Mutations in a minibinder designed against a bacterial DUF1805 domain-containing protein

A phenylalanine on one of the target's helices marks the site where a 93-residue minibinder is modelled against this bacterial DUF1805 domain-containing protein. All structures and changes in binding described here come from computation, not measurement.

Target sequence: MSVDLSAFQQVRIELKRPLLMLVGSQGMLACGYLNPATFEKTGEAIAIVSGVSSFEDMRGTVISAVSPAAVALGVTPGMTGEEALQRFV

Starting binder sequence: QKKKSSKNYNRVKKRLAKLAKKAIKIAKKKAKSKKDKKRVKKAEDKLTDIVDDDDDDDKAIKKAAKLLVYILLIINLDNADDDEIDELDEELQ

Backbone model:
């Protein structure tokens, strides 16, 4: 039940903690450096998973925040990152 | 057949640039120090360079993402370290 991560643009930037983004055609799963409220007027579907250090961590981590466009795609807090990736591909 | 990856990279680059543009508007309102205002102006100039650049590969996407993070660190001043911001600025050169 795993989405193929090669279908996403994979972004890793080394900071104090790694910045992680998985950018799909419909939306993106990102680490806690981003706040979806910042981008609500852009229409971008964004879901946030915190406390992650790898793309694989992101799959299993519970989503803590979402943008309105992500909600429109059926992604809500309490889902896993994997479930969001399935909607953002 | 045409390369699908080239179109996908361009669309992702444009989406990240749009987020960076929104973040710059917020950063302009929040930046108080002369240093942070200069950082925001530098970020705005870099965004123009990224948008005007014909490159639409993985490197171009990483540039756009790095710029977005740079701006987000400036916005979140209480949690940001000047050394972290400056290191990322060097990576954006």
């Amino acid at each position: 039940m795993s989405v193929d991560l090669s279908a996403f643009q994979q972004v890793r930037i080394e900071l104090k903690r790694p910045l992680l983004m998985l950018v799909g055609s419909q939306g993106m799963l990102a680490c806690g450096y981003l706040n979806p409220a910042t981008f609500e007027k852009t229409g971008e579907a964004i879901a946030i998973v915190s406390g992650v250090s790898s793309f694989e961590d992101m799959r299993g981590t519970v989503i803590s925040a979402v943008s309105p466009a992500a909600v429109a795609l059926g992604v809500t807090p309490g889902m896993t990152g994997e479930e969001a990736l399935q909607r953002f591909v | 057949q045409k390369k699908k990856s080239s179109k996908n990279y361009n669309r992702v680059k444009k989406r990240l640039a749009k987020l960076a543009k929104k973040a710059i508007k917020i950063a302009k309102k929040k930046a108080k120090s002369k240093k942070d205002k200069k950082r925001v102006k530098k970020a705005e100039d870099k965004l123009t360079d990224i948008v005007d650049d014909d490159d639409d590969d993985d490197k171009a996407i990483k540039k756009a993402a790095k710029l977005l993070v740079y701006i987000l660190l400036i916005i979140n001043l209480d949690n940001a370290d000047d050394d972290e911001i400056d290191e990322l600025d060097e990576e954006l050169q």

The binder's first and third helices cover the target's Phe39 and neighbouring strands, while its fourth reaches the loop around target Lys16. Mutations are always in the binder, and each candidate is compared with the baseline, the best design up to that point.

(1) Tyr9Trp and Glu84Asp alter a first-helix tyrosine resting on target Gln9 and a fourth-helix glutamate that hydrogen-bonds to the backbone of target Lys16. The pair is predicted to render the binder far less sticky toward the target. Asp84 keeps its bond, but Trp9 finds no stable partner and binder Lys18 leaves target Thr42. The larger ring may fit poorly, though it is not tested alone.

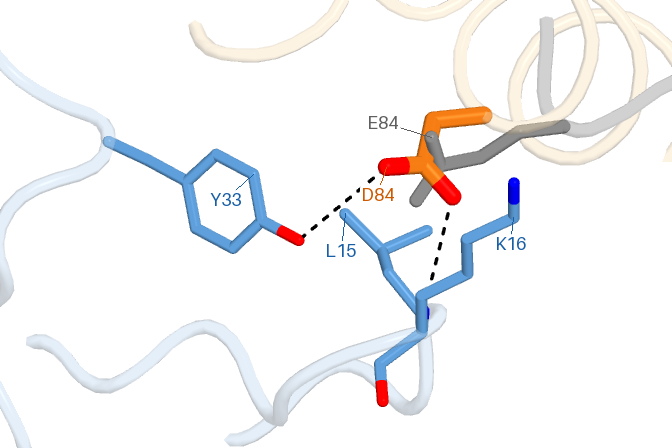
Glu84Asp near target Leu15, Lys16 and Tyr33, with the old side chain gray, the new one orange and target residues blue. These views use one predicted model apiece and draw its polar contacts as dashes; some don't hold up in repeat predictions, and the text doesn't count them.

(2) Val12Thr changes a first-helix residue lying against target Gln9 and Val23. Incorporating it is expected to leave affinity about the same, so valine stays. Threonine keeps both partners, probably because its branched shape resembles valine's.

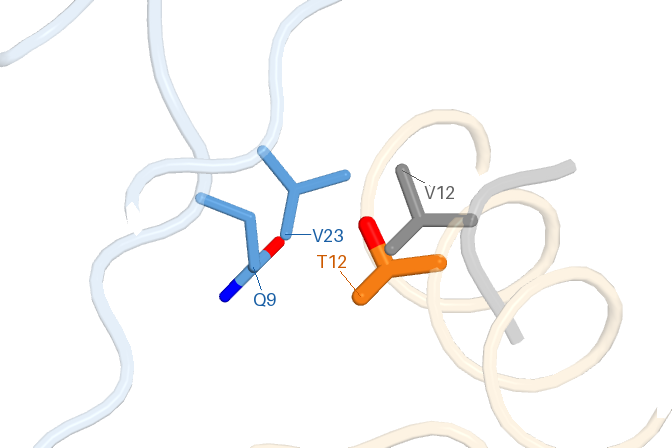
Val12Thr beside target Gln9 and Val23.

(3) Asn8Arg replaces a first-helix residue with no lasting target contact, and Lys66Leu a third-helix lysine touching target Ile13. Predicted outcome: a gain of affinity, and both mutations enter the baseline. Arg8 hydrogen-bonds to the backbone of target Ser6 and Ala7, while Leu66 meets target Leu15 as well as Ile13. Arginine's reach and leucine's match to a nonpolar patch could each contribute.

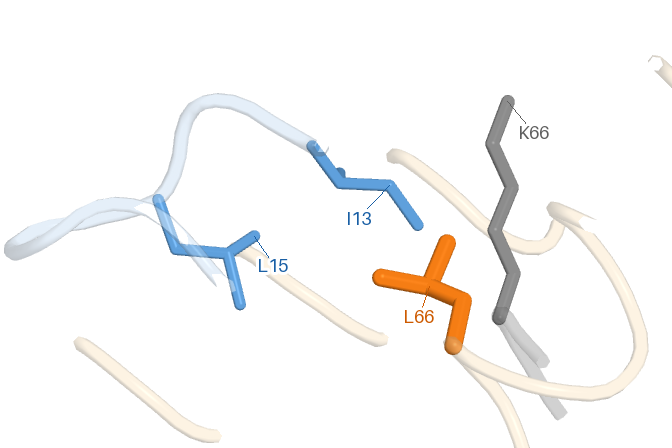
Lys66Leu beside target Ile13 and Leu15.

(4) Leu66Pro replaces the leucine now seated on target Ile13 and Leu15. In the model, it makes the binder much less sticky, and no reliable bound arrangement emerges. Proline lacks the backbone hydrogen that a helix needs, so it probably distorts the third helix.

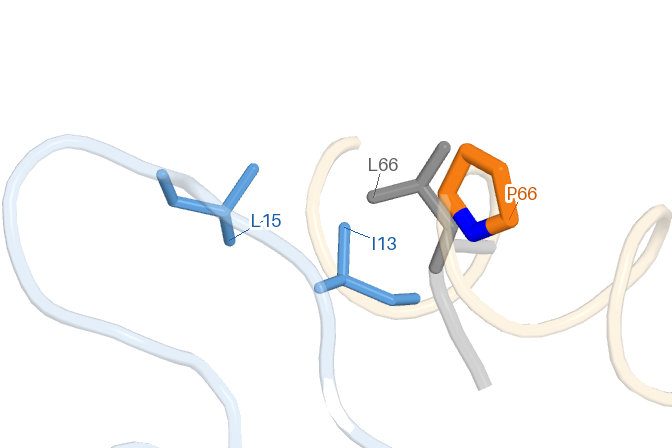
Leu66Pro overlaid on the earlier design's pose, with target Ile13 and Leu15.

(5) Arg15Thr changes a first-helix arginine that forms a salt bridge with target Glu44 and a hydrogen bond to the backbone of target Gly24. Incorporating it is predicted to reduce affinity sharply. Threonine only grazes target Gln9 and Val23, and binder Tyr9 and Leu68 lose their contacts with target Gln9 and Phe39, respectively. Arginine's length and charge appear to anchor the wider interface.

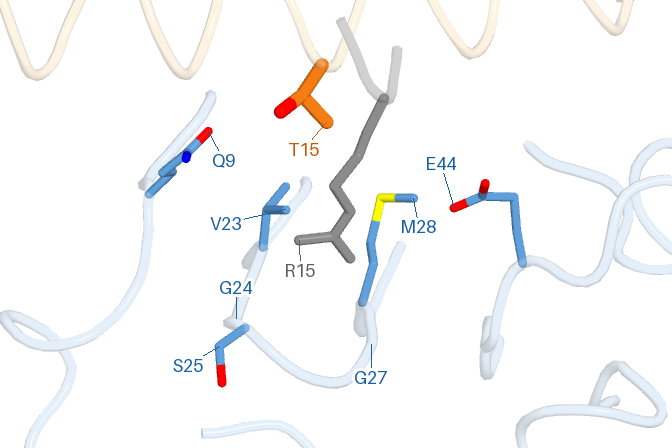
Arg15Thr with target Gln9, Val23, Gly24 and Glu44.

(6) Arg15Trp changes the same arginine, and Ala65Tyr a third-helix alanine that lightly brushes target Val11, Ile13, Leu19 and Met21. The computed outcome is a large loss of affinity, with the binder's placement uncertain. Tryptophan cannot form the salt bridge and tyrosine may crowd the target's strands; either could be responsible.

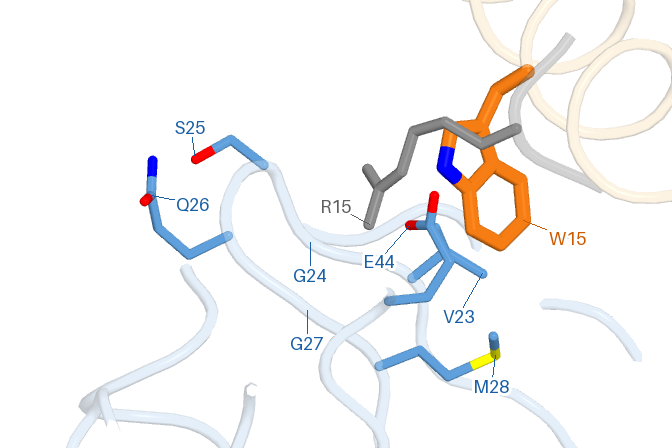
Arg15Trp with target Val23, Gly24 and Glu44.

(7) Leu68Ile alters a third-helix residue resting on target Phe39. It is predicted to leave the binder far less sticky, without a dependable docking position. The contacts do not explain so large an effect, although isoleucine's branching near the backbone may suit this spot poorly.

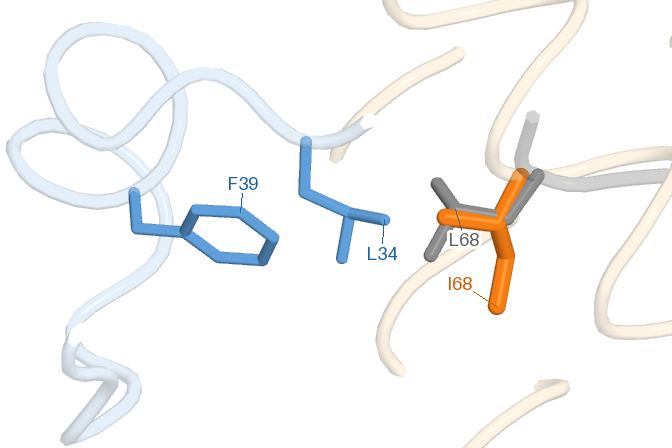
Leu68Ile beside target Leu34 and Phe39.

(8) Arg15Glu reverses the charge facing target Glu44, while Glu84Leu replaces a glutamate that, in the current baseline, hydrogen-bonds to target Tyr33. Incorporating both is expected to lower affinity greatly. No convincing complex forms in the model. Repulsion from Glu44 is plausible, but leucine also cannot keep the bond to Tyr33.

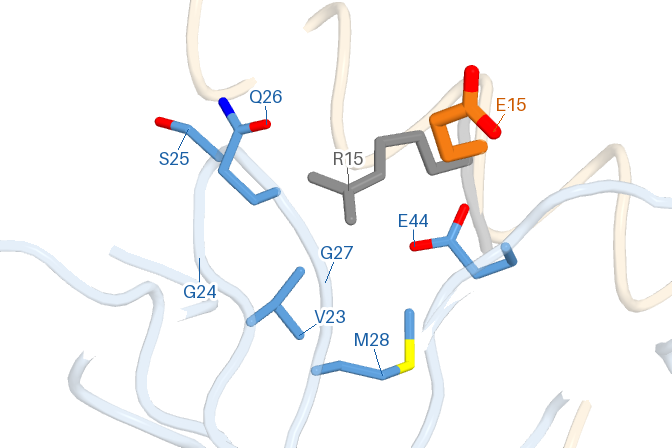
Arg15Glu overlaid on the earlier design's pose, with target Gly24 and Glu44.

(9) Ala23Leu enlarges a first-helix residue that just reaches target Phe39, and Glu84Asp shortens the partner of target Tyr33. Predicted outcome: a steep loss of affinity, with no well-defined binding mode. Leucine may crowd the phenylalanine, or aspartate may fall short of the tyrosine. Glu84Asp also accompanies the loss in candidate 1, but neither case isolates it.

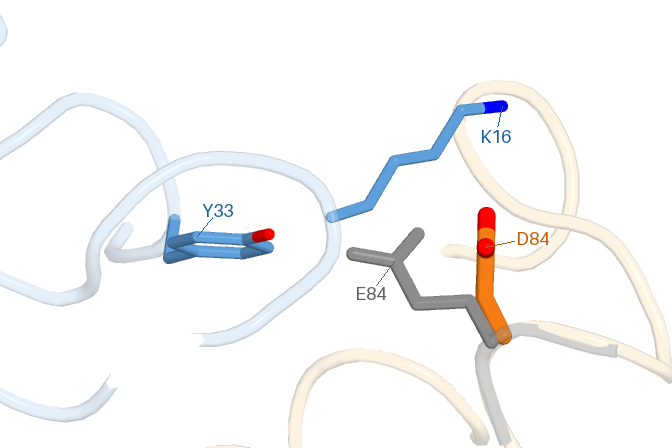
Glu84Asp overlaid on the earlier design's pose, with target Lys16 and Tyr33.

(10) Lys62Trp and Val69Tyr change third-helix residues, the lysine touching target Ile13 and the valine touching target Leu19 and Tyr33. Together they render the modelled binder much less sticky, and its position is unresolved. One or both aromatic rings may be too bulky for this face.

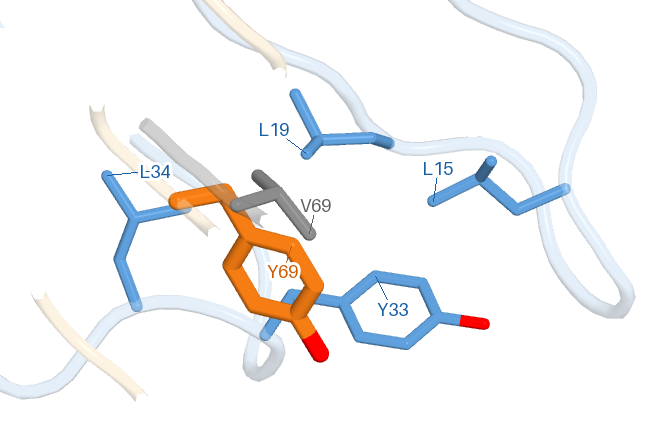
Val69Tyr among target Leu15, Leu19, Tyr33 and Leu34.

(11) Arg15Gln replaces the partner of target Gly24 and Glu44, and Leu19Phe a first-helix leucine set among target Met28, Phe39, Thr42 and Glu44. Incorporating them is computed to reduce affinity substantially. Gln15 merely skims target Val23 and Gly24, while Phe19 keeps the leucine's partners except Thr42. New contacts elsewhere, including a salt bridge from binder Lys18 to Glu44, apparently fail to compensate. Losing the arginine may suffice to explain the result, as candidate 5 suggests.

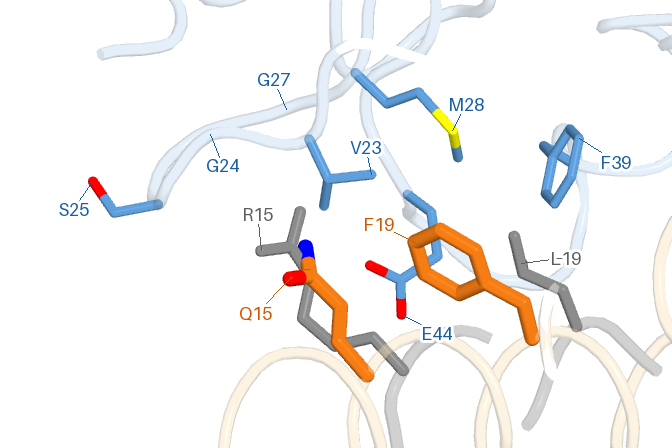
Leu19Phe and Arg15Gln with target Gly24, Met28, Phe39 and Glu44.

(12) Lys62Asn shortens the residue on target Ile13, and Ala65Leu enlarges the alanine facing target Val11, Ile13, Leu19 and Met21. The predicted outcome is a large drop in affinity, and the binder cannot be placed reliably. Crowding by leucine and lost packing from lysine are both possible causes.

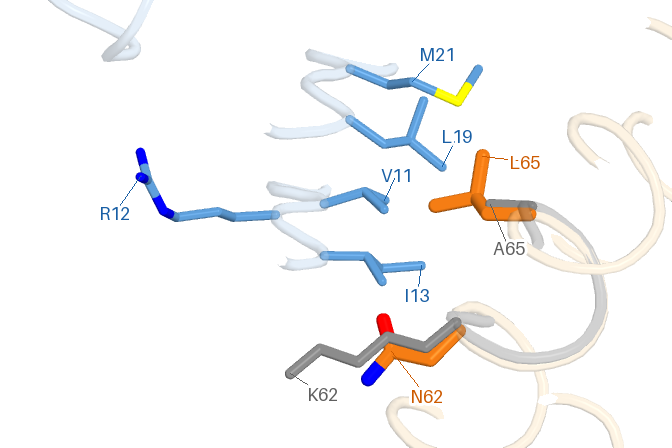
Ala65Leu and Lys62Asn overlaid on the earlier design's pose, with target Val11, Ile13, Leu19 and Met21.

(13) Arg15Asn changes the arginine paired with target Glu44, and Asp81Trp a loop aspartate paired with target Lys16. The combination is expected to make the binder far less sticky, and yields no trustworthy complex. Neither neutral replacement can form a salt bridge, which probably underlies the loss, though their shares are unknown.

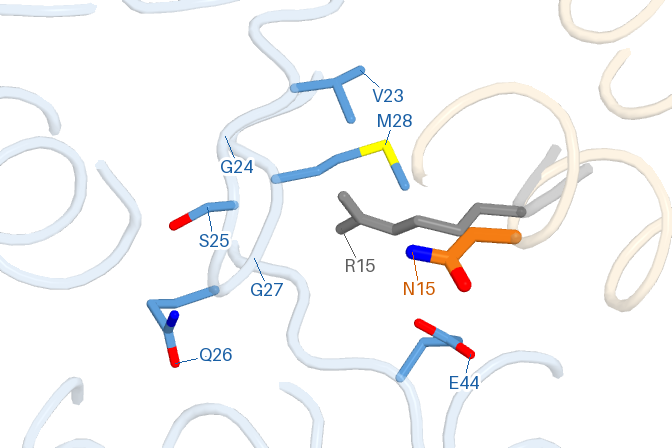
Arg15Asn with target Val23, Gly24 and Glu44.

(14) Leu19Arg replaces the leucine on target Met28, Phe39, Thr42 and Glu44, and Ile61Gln a third-helix residue against target Gln9. Incorporating both cuts predicted affinity severely. The binder shifts, with Arg19 bonding to Glu44 and the backbone of target Gly24, and Gln61 hydrogen-bonding to Gln9. However, position 19 leaves Phe39 and Thr42, and binder Tyr9, Val12 and Lys62 all lose contacts. The new polar bonds seem a poor exchange for that packing.

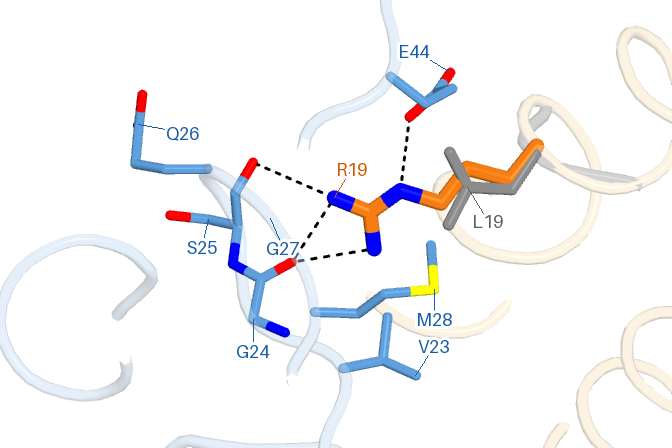
Leu19Arg with target Gly24, Met28 and Glu44, the old binder overlaid on the new pose.

(15) Ala65Val adds bulk to the alanine lying near target Val11, Ile13, Leu19 and Met21. Computed outcome: a large loss of affinity, with no settled binding position. Because this mutation stands alone, it suggests that alanine's light contact reflects a lack of room, consistent with the tyrosine and leucine candidates.

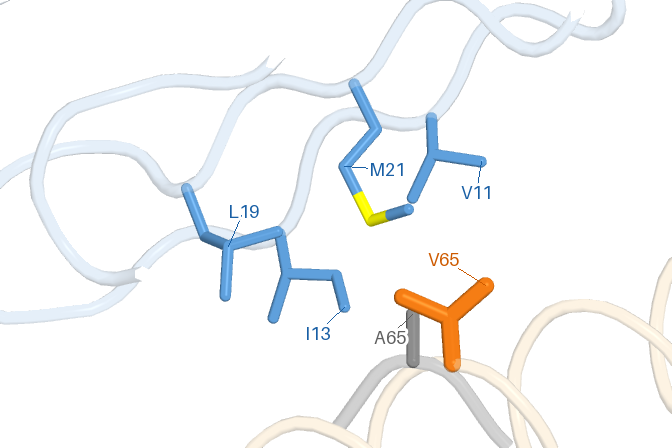
Ala65Val facing target Val11, Ile13, Leu19 and Met21.

(16) Leu19Val shortens the leucine among target Met28, Phe39, Thr42 and Glu44. It is predicted to render the binder less sticky. Valine retains Phe39 and Thr42 but no longer reaches Met28 or Glu44, and binder Arg8 loses its bond to target Ala7. Leucine probably fills this space better.

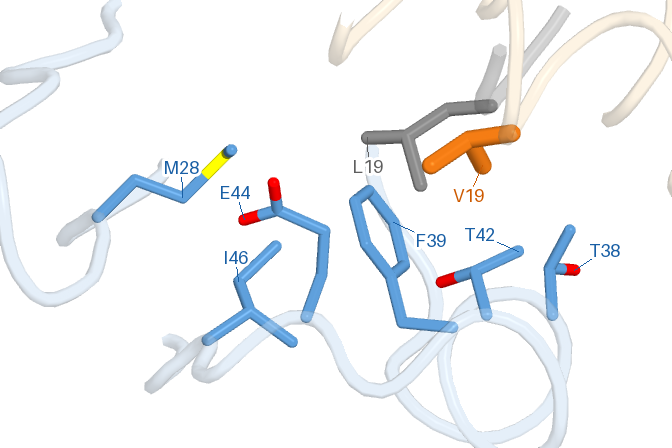
Leu19Val with target Met28, Phe39, Thr42 and Glu44.

(17) Leu72Gln changes a third-helix residue lying against target Leu34 and Phe39. Incorporating it is predicted to boost affinity, and it joins the baseline. Gln72 gives up Phe39 but stays against Leu34 and hydrogen-bonds to target Thr38 and the backbone of target Asn35. Binder Leu68 also gains target Leu34 and binder Glu84 forms a salt bridge with target Arg17, although binder Arg8 releases target Ala7. The amide likely satisfies polar groups bordering the nonpolar patch, which leucine cannot do.

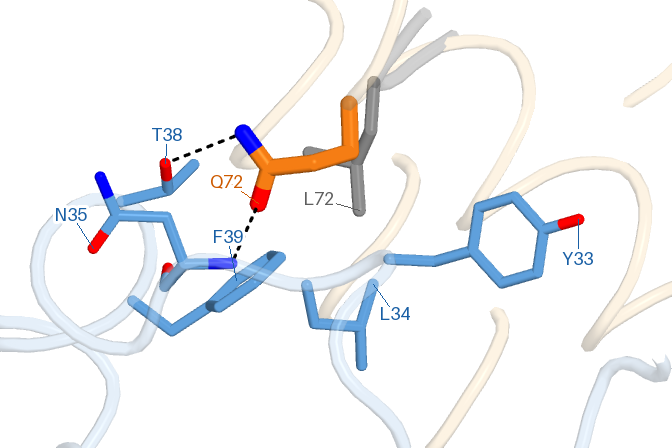
Leu72Gln with target Leu34, Asn35, Thr38 and Phe39.

Candidate 17, carrying Asn8Arg, Lys66Leu and Leu72Gln, is the best design overall. Its predicted binding is far better than the starting design's, and its interface is modelled with confidence.

Final binder sequence: QKKKSSKRYNRVKKRLAKLAKKAIKIAKKKAKSKKDKKRVKKAEDKLTDIVDDDDDDDKAIKKAALLLVYIQLIINLDNADDDEIDELDEELQ

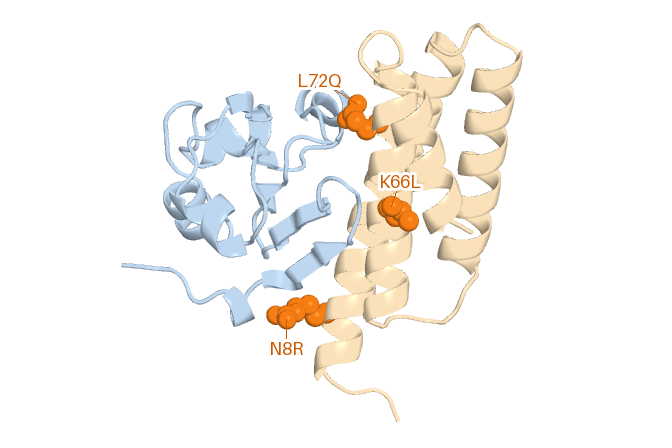
The final complex, with the target pale blue, the binder pale orange and side chains that differ from the start as orange spheres.

For this target, the predictions favor a closely fitted nonpolar centre with long polar side chains at its rim. In the centre, they favor leucine at binder positions 19 and 68 against target Phe39, and a small alanine at 65 over the target's strands. Binder position 12 accepts valine or threonine. At the rim, they favor binder Arg15 reaching target Glu44 and Gly24, and binder Gln72 reaching target Asn35 and Thr38. Binder Arg8, on the backbone of target Ser6, and Leu66, on target Ile13 and Leu15, are supported as a pair.

The predictions argue against replacing binder Arg15, enlarging Ala65, shortening Leu19, exchanging Leu68 for isoleucine or placing proline at 66. Added bulk at binder positions 9, 23, 62 and 69 also warrants caution, though it is tested only alongside other mutations.